# A minibinder for a Paenibacillus Asp23/Gls24 protein

A leucine on a target loop, with two tyrosines and a methionine of the starting binder gathered around it, marked one end of this site. The rest ran along a strand and a neighbouring helix. The target was an Asp23/Gls24 family envelope stress response protein from Paenibacillus, and the binder had 69 residues.

Target sequence: MMIQTSEGKVSISNQVITKITEKALRDIEGIRVVTGGLNDILSQLSSSRQSKGITIHRLDAVTNVELRIIVDYGVKIHQVCRELQQRVKNLIENITGSSIGEIFVKVEGIALD

Starting binder: RFEALVKKFKKMSRAQLERYLEDMKNLEDNIEEIGEEIRKEDPNVIFDVEAIRAEVQFYIKALEEALAQ

Backbone model:
Amino acid sequence: MMIQTSEGKVSISNQVITKITEKALRDIEGIRVVTGGLNDILSQLSSSRQSKGITIHRLDAVTNVELRIIVDYGVKIHQVCRELQQRVKNLIENITGSSIGEIFVKVEGIALD
Amino acid sequence: RFEALVKKFKKMSRAQLERYLEDMKNLEDNIEEIGEEIRKEDPNVIFDVEAIRAEVQFYIKALEEALAQ
């Protein structure tokens, strides 16, 4: 992602976008990023690398974000996913000053604990 | 992780454990229908049926273990 400033062009790394996305995730109750849950334990037994649950996809100068989440049991899944998508999109666009594409959400689990 | 989860469940009331077990079994029975309804509302949201089924089955086993003891 390239951002134009008054001093010139600045390249926005995937790491910066990931950090912004992590902040948005912390602000929403009833979800958690796929990090240390059941799937992570089983992945370590299979020698798979731990995923942060945030993937940045770049295509034709469009940046999309994919989020892998676990939702708490009892939350309204469609509502929290919509809130997550809106929050992530707004926060990235406000901080970077550039449009972001789509926010994809993959629900991979439901947490009782 | 399984044993830690069972230990956590044993600290909960039996009524709550039985409610969770019923809810997880209902979820297991309806997981594909729930995923289809979510997809109809927002195609950018994917309900990973197989990943969720595996986790639900893991919860059912842990709940049954806690209730048996």

All structures and binding outcomes here were computed rather than measured. Each mutant was built from and compared with the parent sequence, meaning the best design up to that point.

## Tyr20Ile/Glu41Tyr/Asn44Ile

Tyr20Ile/Glu41Tyr/Asn44Ile greatly reduced predicted binding and was discarded. In the parent sequence, binder Tyr20 lay against target Leu112, and binder Glu41 against target His78. Binder Asn44 hydrogen-bonded to target Glu102, touched Phe104 and paired its backbone with Val105. The mutant could not be placed reliably on the target, so its contacts were unknown and no single replacement could be blamed.

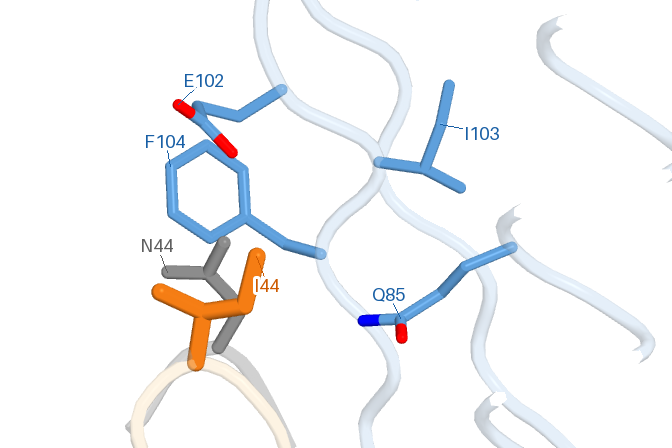
Asn44Ile, with the old side chain in gray, the new one in orange, and target Gln85, Glu102, Ile103 and Phe104 in blue. Only one of the repeated predictions is pictured each time, with dashes for its possible hydrogen bonds; the discussion ignores those that don't recur across predictions.

## Glu55Ser

Glu55Ser improved predicted binding and was carried forward. At this position in the binder's third helix, both glutamate and serine hydrogen-bonded to the backbone of target Ile110. Elsewhere, binder Val45 lost contact with target Val105. Serine may have helped by keeping the hydrogen bond while removing a negative charge near target Glu108.

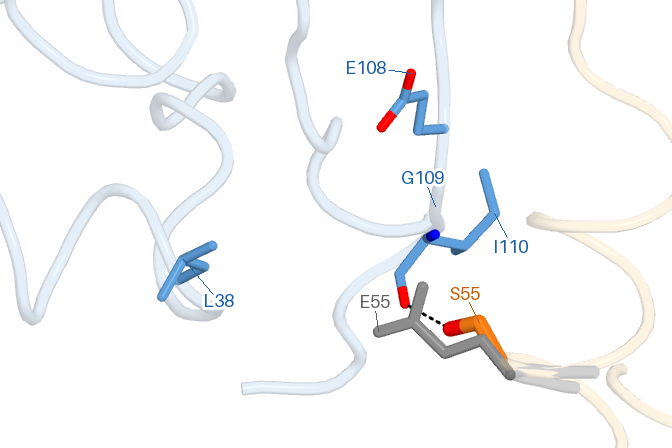
Glu55Ser beside target Leu38, Glu108, Gly109 and Ile110.

## Ile46Thr

With Ile46Thr, predicted affinity was higher, and the mutant became the parent sequence. This binder strand residue kept its backbone hydrogen bonds to target Val105 and Val107 but no longer rested against Lys106. Threonine is beta-branched like isoleucine, which suits a strand, though the contacts did not explain the gain.

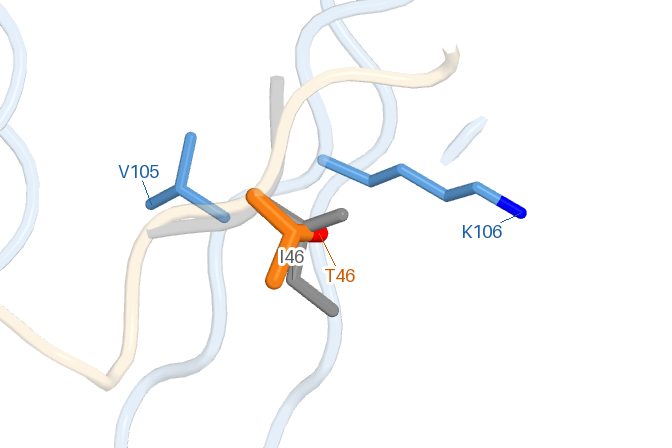
Ile46Thr alongside target Val105 and Lys106.

## Arg1Ser/Asp42Asn/Ile52Val

Arg1Ser/Asp42Asn/Ile52Val was predicted to bind better, and all three replacements were kept. Binder residue 1 had no lasting contact in either form. In a binder loop, Asn42 preserved the aspartate's hydrogen bond to target Gln85 without its charge. In the third helix, the smaller Val52 stayed against target Val107 and Glu108 and exchanged Gly109 for Ile110. A closer fit or the lost charge might have helped, but the effects could not be separated.

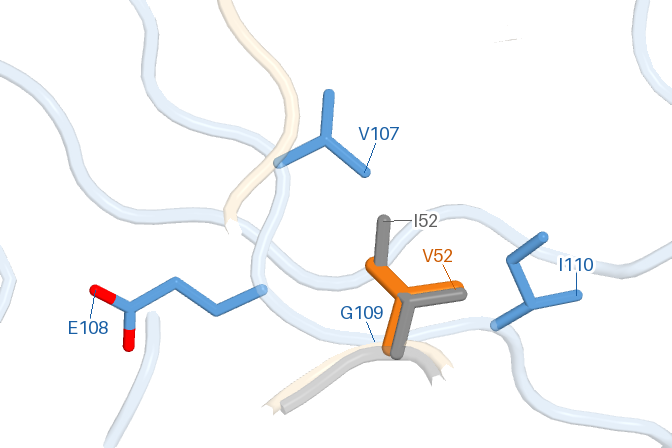
Ile52Val with target Val107, Glu108, Gly109 and Ile110.

## Glu32Asp

Glu32Asp lowered predicted affinity and was dropped. Neither side chain engaged the target consistently from this spot in the binder's second helix. Elsewhere, binder Phe47 lost target Ile77, while binder Thr46 and Val52 picked up target Lys106 and Gly109, respectively. Aspartate favors helices less than glutamate does, so it may have unsettled the fold behind the interface.

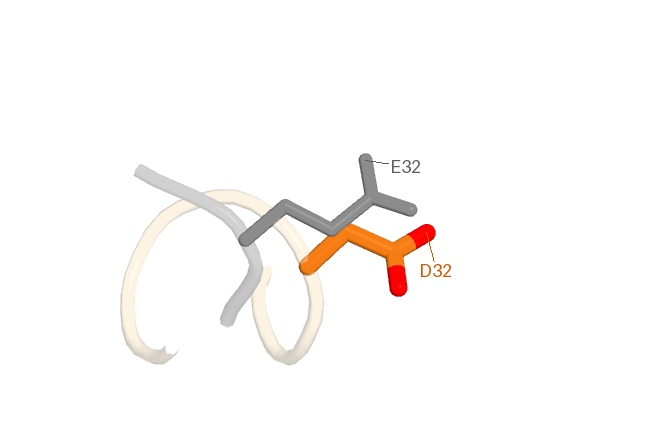
Glu32Asp, with no target residue near enough to draw.

## Asn26Ser

Asn26Ser left predicted binding unchanged, and the parent sequence stood. Neither residue at this second-helix position made a persistent contact with the target, which probably explained the tolerance.

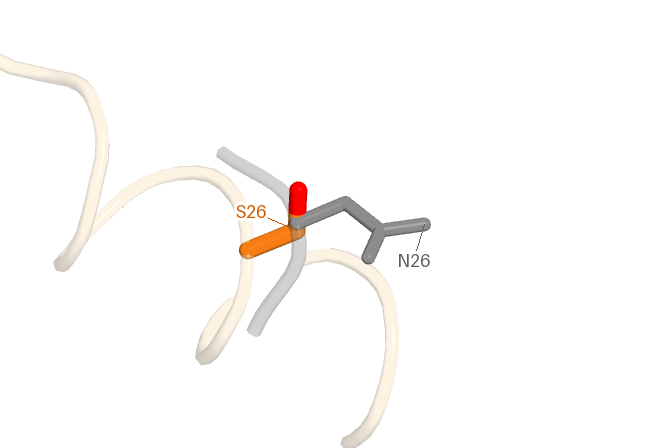
Asn26Ser, with no target residue in close range.

## Lys61Arg

Lys61Arg was predicted to be harmless but was not adopted. It conserved a positive charge in the binder's third helix, where neither side chain had a regular partner on the target.

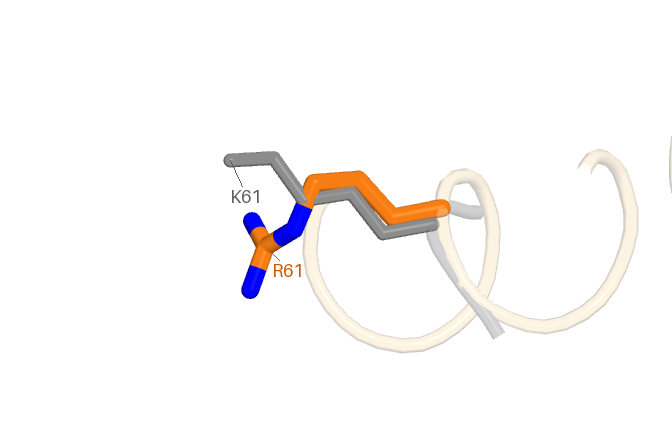
Lys61Arg, too far from the target for any of its residues to appear.

## Lys8Trp

Predicted affinity stayed about level with Lys8Trp, so lysine remained. From the binder's first helix, Lys8 touched target Asp113. Tryptophan reached both Asp113 and Leu112, and binder Leu5 also met Asp113. The large ring thus covered more of the target loop without an evident benefit.

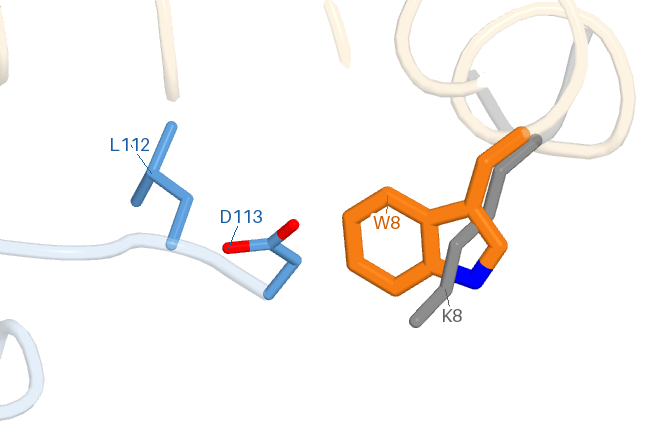
Lys8Trp next to target Leu112 and Asp113.

## Leu27Ile

Leu27Ile made no clear difference to predicted binding and was set aside. Leucine in the binder's second helix contacted target Ile110. Isoleucine kept that contact and added target Tyr73, while binder Leu63 reached target Leu112. Either aliphatic side chain seemed adequate for this hydrophobic patch.

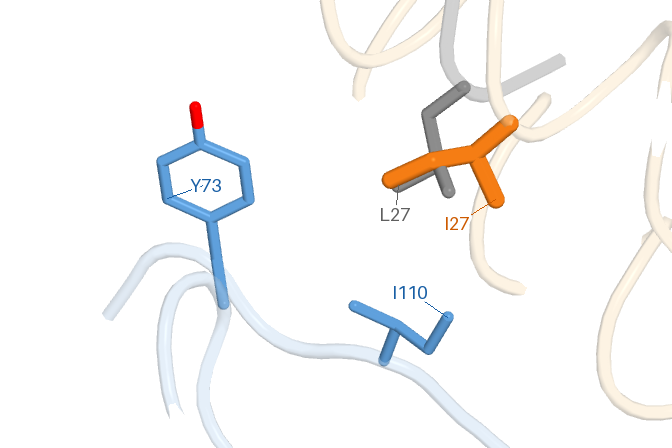
Leu27Ile with target Tyr73 and Ile110.

## Glu3Asp/Asp29Glu/Gln57Arg

The Glu3Asp/Asp29Glu/Gln57Arg mutant was predicted to bind about as well as the parent sequence, which was retained. One replacement fell in each binder helix, and none of these positions held a stable contact with the target before or after.

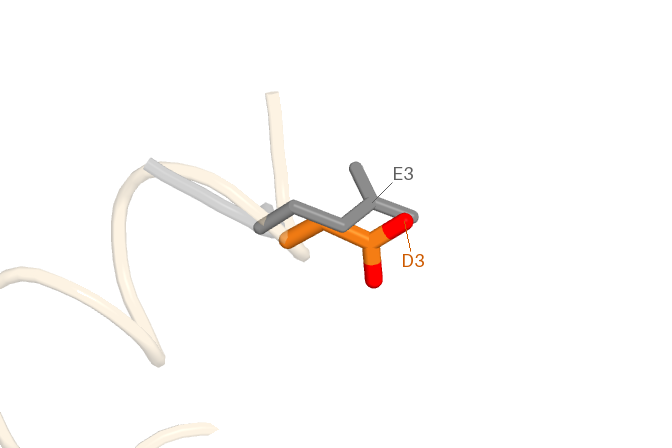
Glu3Asp, with no target residue close enough to show.

## Glu41Thr/Phe47Tyr/Tyr59Arg

Predicted affinity was much lower for Glu41Thr/Phe47Tyr/Tyr59Arg, and it was rejected. Binder residue 41 still touched target His78. On the binder strand, Phe47 had bridged target Ile77 and Val107, whereas tyrosine reached only Val107. In the third helix, Tyr59 had covered target Ala111 and Leu112. Arginine kept Leu112, lost Ala111 and hydrogen-bonded to the Ile110 backbone.

Bringing a hydroxyl or a charge onto these nonpolar surfaces could have been costly, although none of the three replacements was tested alone.

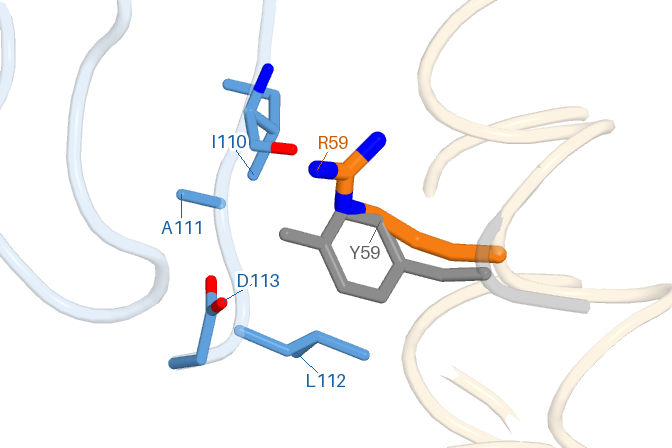
Tyr59Arg beside target Ile110, Ala111, Leu112 and Asp113.

## Glu41Arg/Thr46Val/Val52Phe

Glu41Arg/Thr46Val/Val52Phe left predicted binding essentially unchanged and was not kept. Binder Arg41 remained against target His78, and Val46 preserved the strand pairing while adding target Lys106. Binder Phe52 kept target Val107 and Glu108, traded Ile110 for Gly109 and formed a backbone hydrogen bond with Glu108. Position 52 apparently had room for a ring, though opposing effects could have cancelled.

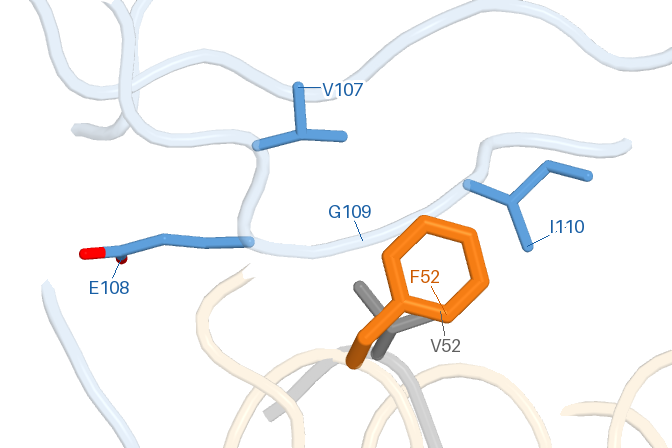
Val52Phe against target Val107, Glu108, Gly109 and Ile110.

## Phe47Leu

Phe47Leu was predicted to be harmless, and the parent sequence stayed as it was. The smaller strand residue lost target Ile77 and only grazed Val107. This suggested that neither the ring nor its Ile77 contact was essential when the side chain remained nonpolar.

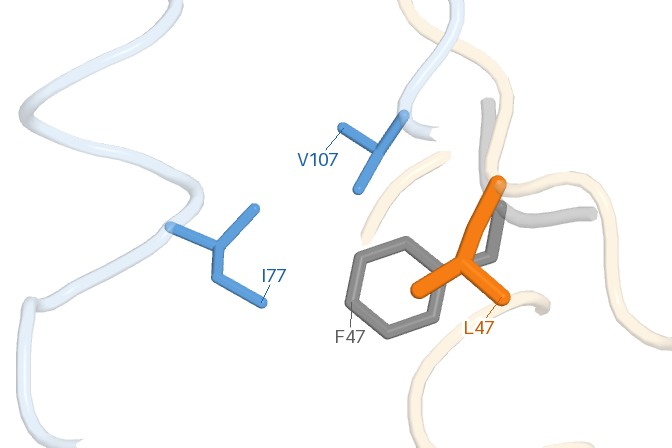
Phe47Leu with target Ile77 and Val107.

## Asp23Gly

With Asp23Gly, predicted affinity held steady, and aspartate was retained. Asp23 in the binder's second helix had hydrogen-bonded to target Tyr73 and leaned against it, whereas glycine hardly reached it. Binder Leu63 gained a contact with target Leu112. The hydrogen bond may have contributed little, or the new packing may have offset its loss.

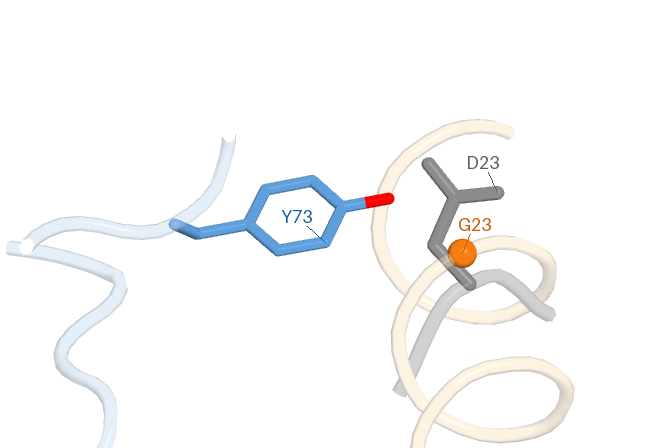
Asp23Gly near target Tyr73.

## Glu41Lys

Glu41Lys had no appreciable effect on predicted binding and was not carried forward. Both side chains lay against target His78 from the binder's second helix. Tolerance of the reversed charge suggested that this contact depended little on electrostatics.

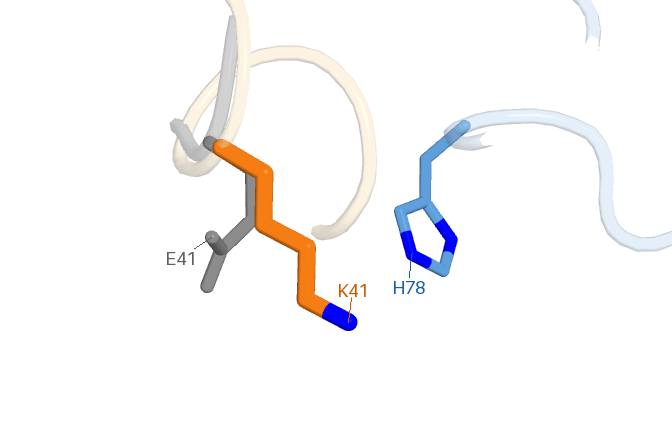
Glu41Lys beside target His78.

## Thr46Val/Ser55Arg/Tyr59Phe

Thr46Val/Ser55Arg/Tyr59Phe was predicted to bind much like the parent sequence and did not displace it. Binder Val46 again kept the backbone pairing and touched target Lys106. Binder Arg55 gave up the hydrogen bond to target Ile110 and lay against Ile70 and Gly109. Binder Phe59 held target Ala111 and Leu112 and added Asp113, while binder Phe47 gained target Ile110. The hydroxyls at binder positions 55 and 59 appeared dispensable in this combination.

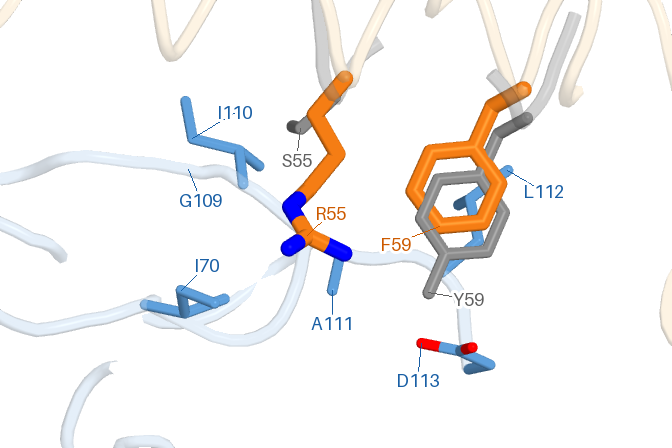
Tyr59Phe and Ser55Arg with target Ile70 and Gly109 through Asp113.

## Arg1Ser/Asp42Asn/Ile46Thr/Ile52Val/Glu55Ser

The best design overall carried these five replacements. It was predicted to bind far better than the starting binder, and its interface was modelled with confidence.

Final binder: SFEALVKKFKKMSRAQLERYLEDMKNLEDNIEEIGEEIRKENPNVTFDVEAVRASVQFYIKALEEALAQ

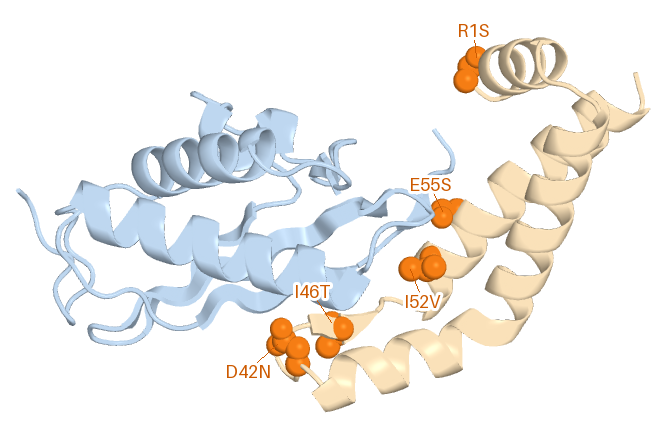
The final complex, with the target in pale blue, the binder in pale orange and the side chains changed from the start as orange spheres.

## What the target wanted from a binder

The predictions favored backbone pairing with target Val105 and Val107, supplied by binder Asn44, Thr46 and Asp48, with a beta-branched residue at position 46. Hydrophobic side chains flanked this pairing: binder Ile38, Val45 and Phe47 covered target Ile77, Cys81, Val105 and Val107, and leucine also served at 47. Farther along, binder Tyr20, Met24 and Tyr59 surrounded target Leu112, while Leu27 and Val52 met target Ile110.

Among polar positions, serine was favored over glutamate at binder 55, facing the target Ile110 backbone. Binder Asn42, bonded to target Gln85, was favored as part of a group with Ser1 and Val52. Binder position 41 accepted either charge.

The predictions argued against aspartate at binder 32, even though it lay off the interface. They also disfavored Tyr20Ile/Glu41Tyr/Asn44Ile and Glu41Thr/Phe47Tyr/Tyr59Arg, each of which altered the chemistry of several contacts at once. Extra contacts from binder positions 8 and 27 brought no predicted gain.